The target is calpain small subunit 1, with this sequence: MEVSATELMNILNKVVTRHPDLKTDGFGIDTCRSMVAIMDSDTTGKLGFKEFTYLWNNIKKWQAIYKQFDIDRSGAIGSSELPGAFEAAGFRLNEHLYSMIIQRYSDEGGNTDFDNFISCLVRLDATFRAFKSLDKDGTGQTQVNTQEWLQLTTYS

The starting design is a 67-residue minibinder: NNEDWDIFELFFKTYFRIMEFMEKNGFSEKTKKAFRKFAEELLNSDDWEDALERLERYFEELKEQVQ

The site is a largely helical surface of the target, where nonpolar Ile11, Val15, Phe49, Phe52 and Trp56 lie near positively charged Lys14, Arg18 and Lys60, with Met1 to Val3 forming a loop at one end. The binder's first helix makes most of the contacts, including those of Trp5 with target Trp56 and its neighbours. All structures and effects on binding here come from computation, not experiment. Every substitution is in the binder, and each candidate is built on and compared with the best design so far.

Is binding impaired by Phe12 to Leu together with Asn44 to Thr?

Result: Yes, it is predicted to be. Phe12, in the first helix, rests against target Val3, Ile11 and Phe52, while Asn44, in the second, only grazes target Lys14. The candidate cannot be placed reliably on the target, so its contacts are unknown and neither substitution can be singled out.

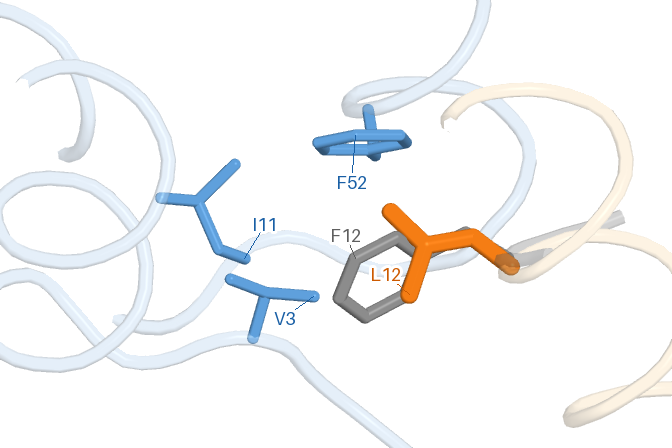
Phe12 to Leu near target Val3, Ile11 and Phe52, with the old side chain gray, the new one orange and the target's residues blue. Each close-up shows one of several predicted models, with close polar atoms joined by dashes; a bond that most other predictions lack is treated as absent in the text.

Are Asp4 to Phe and Phe16 to Met worth making?

Result: Probably not; binding is predicted to fall. In the first helix, Asp4 forms a salt bridge with target Arg18 and a hydrogen bond with His19, while Phe16 covers target Met1, Glu2, Gly48 and Phe49. Phenylalanine cannot supply those polar bonds, which may matter, but there is no dependable model to check.

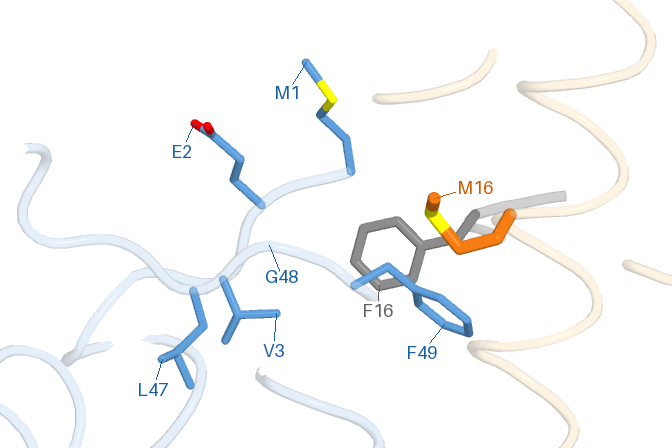
Phe16 to Met beside target Met1, Glu2, Gly48 and Phe49.

How do Phe12 to Tyr and Phe16 to Lys affect the favourability of binding?

Result: It is computed to go down. The pair brings a hydroxyl and a charge to mostly nonpolar contacts, where shedding water could be costly. That is only an inference, as the binding arrangement is again uncertain.

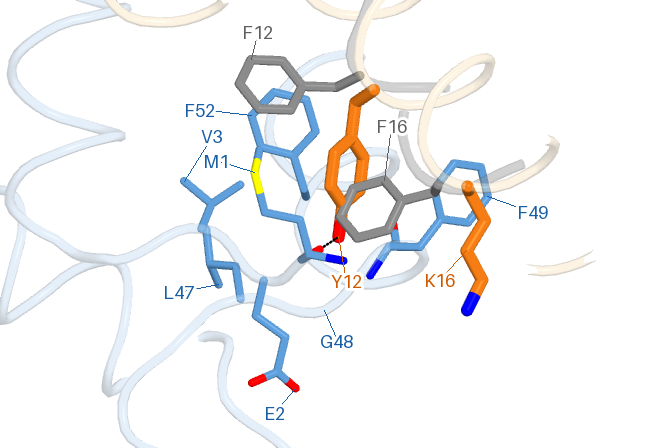
Phe12 to Tyr and Phe16 to Lys with target Met1, Val3, Phe49 and Phe52.

Is Glu9 to Tyr a gain or a loss for binding?

Result: A predicted gain. Glu9, in the first helix, lies against target Trp56 and pairs with Lys60. Tyrosine gives up that salt bridge and meets target Phe49 and Thr53, suggesting that a ring covering this surface is worth more than an exposed charge pair. Tyr9 is carried forward.

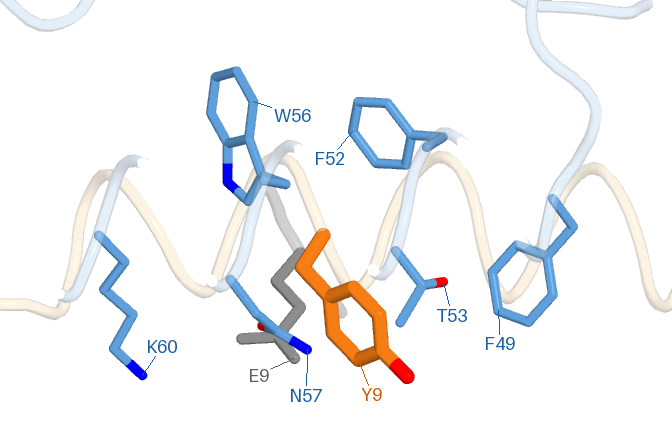
Glu9 to Tyr among target Phe49, Thr53, Trp56 and Lys60.

Do Tyr9 to Phe and Asp46 to Asn strengthen or weaken the complex?

Result: They are predicted to weaken it. The ring shifts from target Phe49 toward Phe52 and Trp56, still touching Thr53. Loop residue 46, formerly just brushing target Lys14, gains a backbone hydrogen bond to Arg18. Removing a negative charge near these positive residues may hurt, as may the lost contacts of binder Asp4 with target Val15 and binder Trp5 with target Leu12.

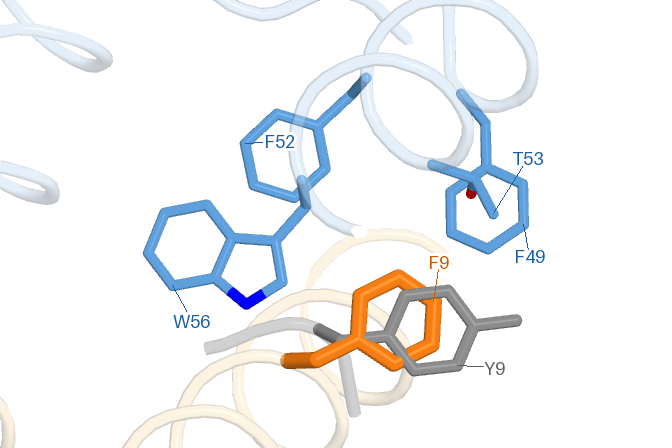
Tyr9 to Phe with target Phe49, Phe52, Thr53 and Trp56.

Does binding suffer from Phe16 to Val with Trp48 to Ile?

Result: No, it is predicted to be preserved. Valine keeps only target Met1 of the ring's partners. Position 48, in the third helix, leaves target Lys14 and scarcely reaches Arg18. Better contacts from binder Tyr9, including a hydrogen bond to target Thr53, may compensate. Neither substitution is kept.

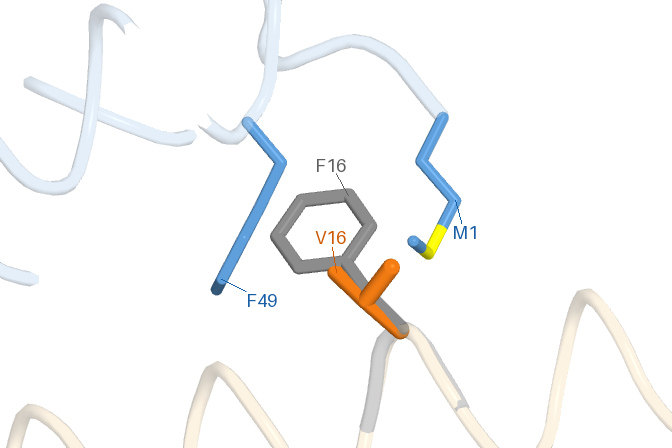
Phe16 to Val near target Met1 and Phe49, with the old binder laid onto the new pose.

Is it worthwhile to combine Phe8 to Gly with Glu53 to Lys?

Result: Probably not; weaker binding is expected. Phe8, in the first helix, sits against target Ile11, Lys14, Val15 and Trp56, whereas glycine makes only glancing contact. Position 53, in the third helix, has no lasting target contact either way. Lost packing or added positive charge near a positive site could contribute, but the pair does not separate them.

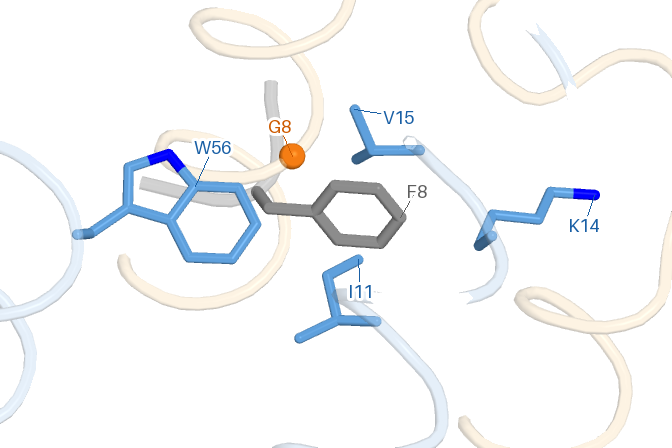
Phe8 to Gly with target Ile11, Lys14, Val15 and Trp56.

What happens to the favourability of binding with Phe12 to Ile and Tyr15 to Met?

Result: It is predicted to go up. Isoleucine retains target Ile11 and Phe52 but lets go of Val3, and methionine, also in the first helix, touches target Met1 as tyrosine did. Binder Tyr9 adds target Phe52, Trp56 and a hydrogen bond to Thr53, so slimmer side chains may let the helix settle better. Both substitutions are kept.

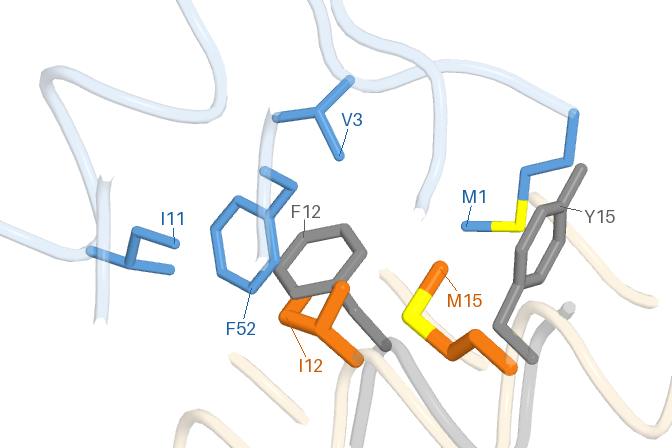
Phe12 to Ile and Tyr15 to Met with target Met1, Val3, Ile11 and Phe52.

Would you call Asp6 to Leu with Phe16 to His a gain or a loss?

Result: Seemingly a loss, by prediction. Position 6, in the first helix, gives up its salt bridge to target Lys60 and finds no replacement. Histidine keeps target Met1 and Phe49 but drops Glu2, Val3 and Gly48. Binder Tyr9 also loses its hydrogen bond, so several small losses may add up.

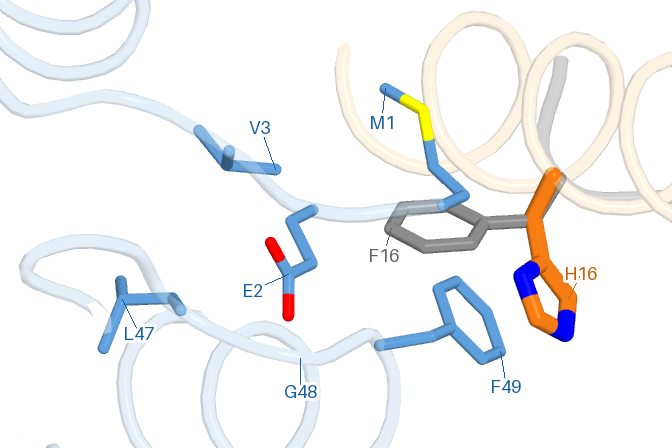
Phe16 to His beside target Met1, Glu2, Val3, Gly48 and Phe49.

Is the complex stronger or weaker with Asp6 to Glu and Phe16 to Leu?

Result: Far weaker, according to the prediction. Glutamate preserves the salt bridge to target Lys60, while leucine touches only target Met1 and Val3. Binder Met15 and Arg36 also leave target Met1. These modest changes do not explain so large a drop.

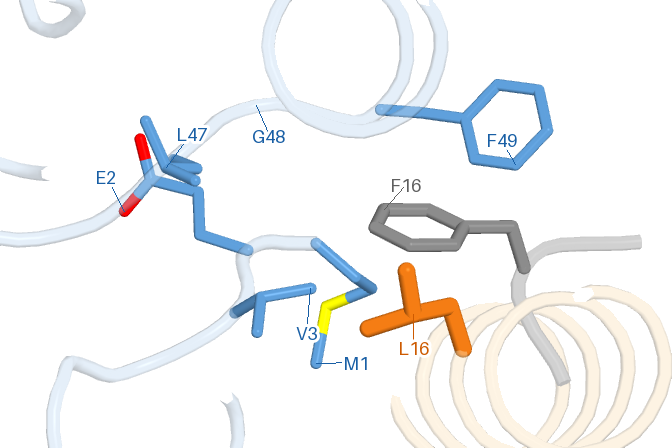
Phe16 to Leu beside target Met1, Val3 and Phe49.

Is binding impaired by Phe8 to Gly together with Phe16 to Val?

Result: Not at all; it is predicted to be enhanced. Glycine gives up nearly all of Phe8's packing, and valine touches just target Phe49. However, binder Asp4 now nestles against target Arg18 and His19, Trp5 reaches target Val16, and binder Glu40 no longer sits near the like charge of target Glu7. Removing two rings may let the binder reseat. Each substitution appeared earlier without a gain, so context seems to matter. Both are carried forward.

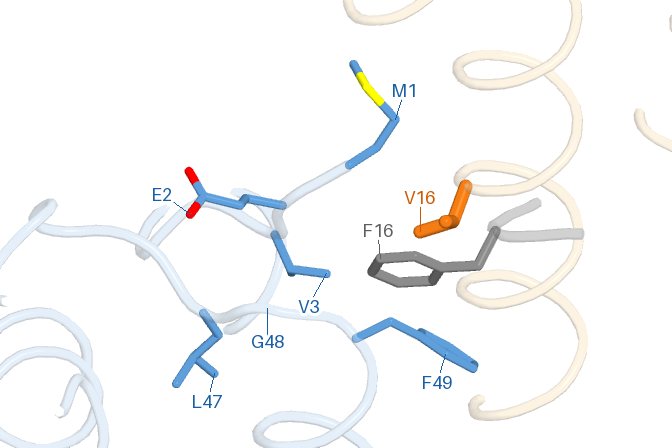
Phe16 to Val beside target Met1, Val3 and Phe49.

Is there value in Ile12 to Ala with Trp48 to Ala?

Result: Not for binding; little change is expected. Ala12 keeps target Phe52 but loses Ile11, and Ala48 keeps target Lys14 but loses Ile11 and Arg18. Binder Leu43 gains packing against Lys14, perhaps offsetting this. The best design so far stands.

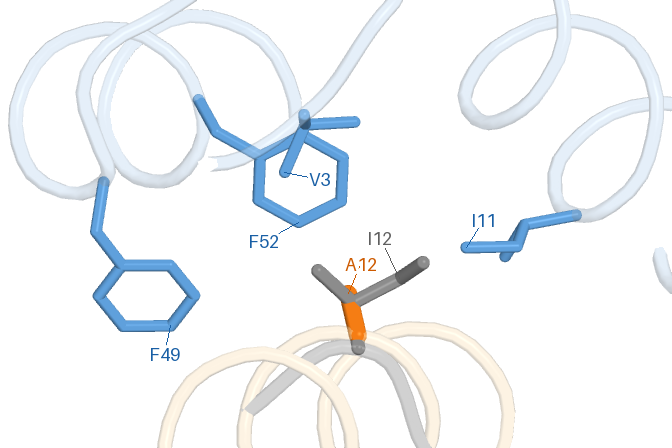
Ile12 to Ala near target Ile11 and Phe52.

How does the favourability of binding respond to Ile12 to Ser and Lys13 to Glu?

Result: It is computed to go down. Serine touches only target Phe52, as alanine did, but brings a hydroxyl to a nonpolar spot. Its neighbour at 13 stays against target Phe49 with its charge reversed, and binder Arg36 loses a hydrogen bond to the backbone of target Glu2. Either substitution could be responsible.

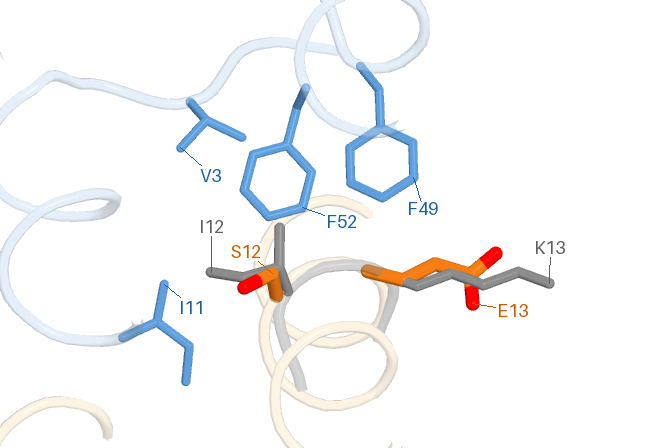
Ile12 to Ser and Lys13 to Glu with target Ile11, Phe49 and Phe52.

Is Tyr9 to Phe, on its own, a gain or a loss?

Result: Seemingly neither; the prediction is a wash. The ring still meets target Phe49, Phe52, Thr53 and Trp56, losing only the hydrogen bond to Thr53. The ring therefore appears to matter more than the hydroxyl, and the earlier loss with Phe9 may reflect Asp46 to Asn or the different background. Tyr9 stays.

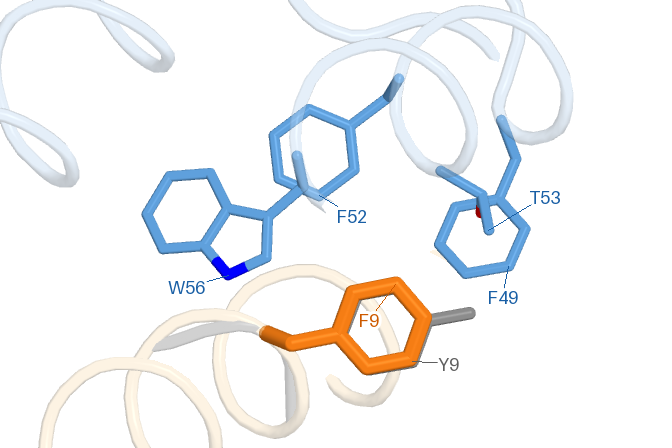
Tyr9 to Phe among target Phe49, Phe52, Thr53 and Trp56.

Does Ile12 to Leu strengthen or weaken the complex?

Result: It is predicted to do neither. Leucine adds target Val3 to Ile11 and Phe52, and binder Glu40 gains a salt bridge to target Lys14, but binder Met15, Val16 and Met19 each lose a contact. Leucine is tolerated in this background, though Ile12 stays.

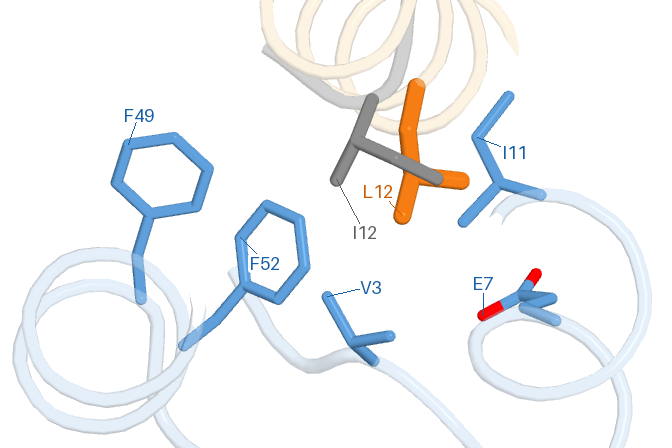
Ile12 to Leu with target Val3, Ile11 and Phe52.

Do Met19 to Ser and Leu43 to Ile impair binding?

Result: No, they are predicted to enhance it. Position 19, in the first helix, still touches target Met1. Position 43, in the second, keeps target Asn10, Ile11 and its backbone hydrogen bond to Lys14, and now also packs against that lysine. Isoleucine's branching may suit the lysine's nonpolar stem, though serine may share the credit. Both are kept.

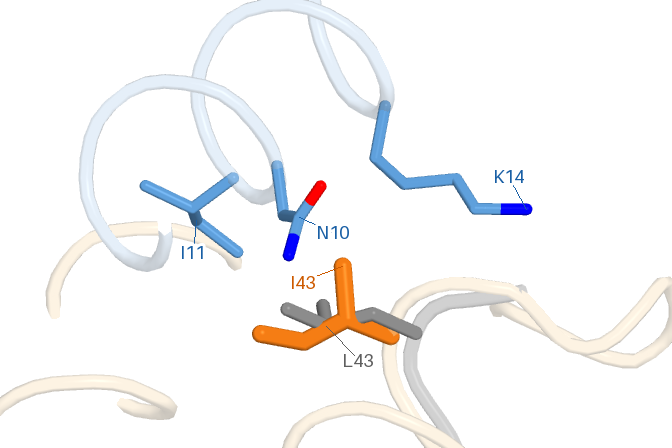
Leu43 to Ile against target Asn10, Ile11 and Lys14.

This last candidate is the best overall, with a confidently modelled interface and far better predicted binding than the start. It carries Phe8 to Gly, Glu9 to Tyr, Phe12 to Ile, Tyr15 to Met, Phe16 to Val, Met19 to Ser and Leu43 to Ile: NNEDWDIGYLFIKTMVRISEFMEKNGFSEKTKKAFRKFAEELINSDDWEDALERLERYFEELKEQVQ

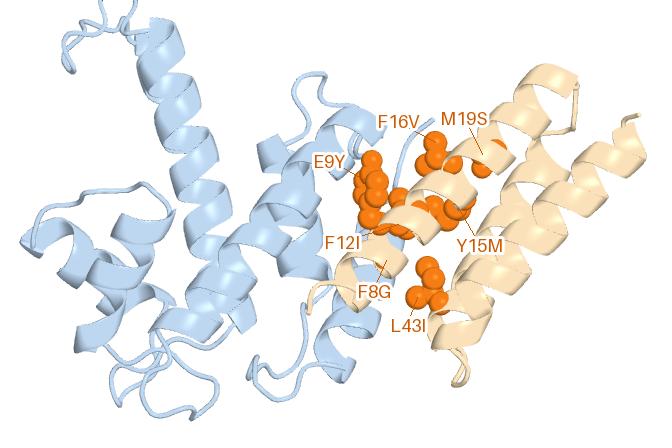
The final complex, with the target pale blue, the binder pale orange and the side chains that differ from the start as orange spheres.

For this target, the predictions favour an aromatic ring at binder position 9, either tyrosine or phenylalanine, spanning target Phe49, Phe52, Thr53 and Trp56. Trp5 makes the broadest contact, around target Trp56, Ile59 and Phe114, though it is never varied. Position 12 suits a nonpolar side chain against target Phe52, with isoleucine, leucine and alanine all tolerated. Bulk is not needed everywhere: glycine at 8 and valine at 16 help as a pair, as do serine at 19 and isoleucine at 43.

Around this core, the best design sets Asp4 and Asp6 against target Arg18 and Lys60, and holds target Lys14 through Ile43. The predictions discourage replacing those aspartates with nonpolar residues, making the binder more positive at 46 or 53, and placing polar groups at 12 or 16. They also warn against lengthening Asp6 to glutamate alongside leucine at 16. Each of these cautions rests on paired substitutions, so none convicts a single residue.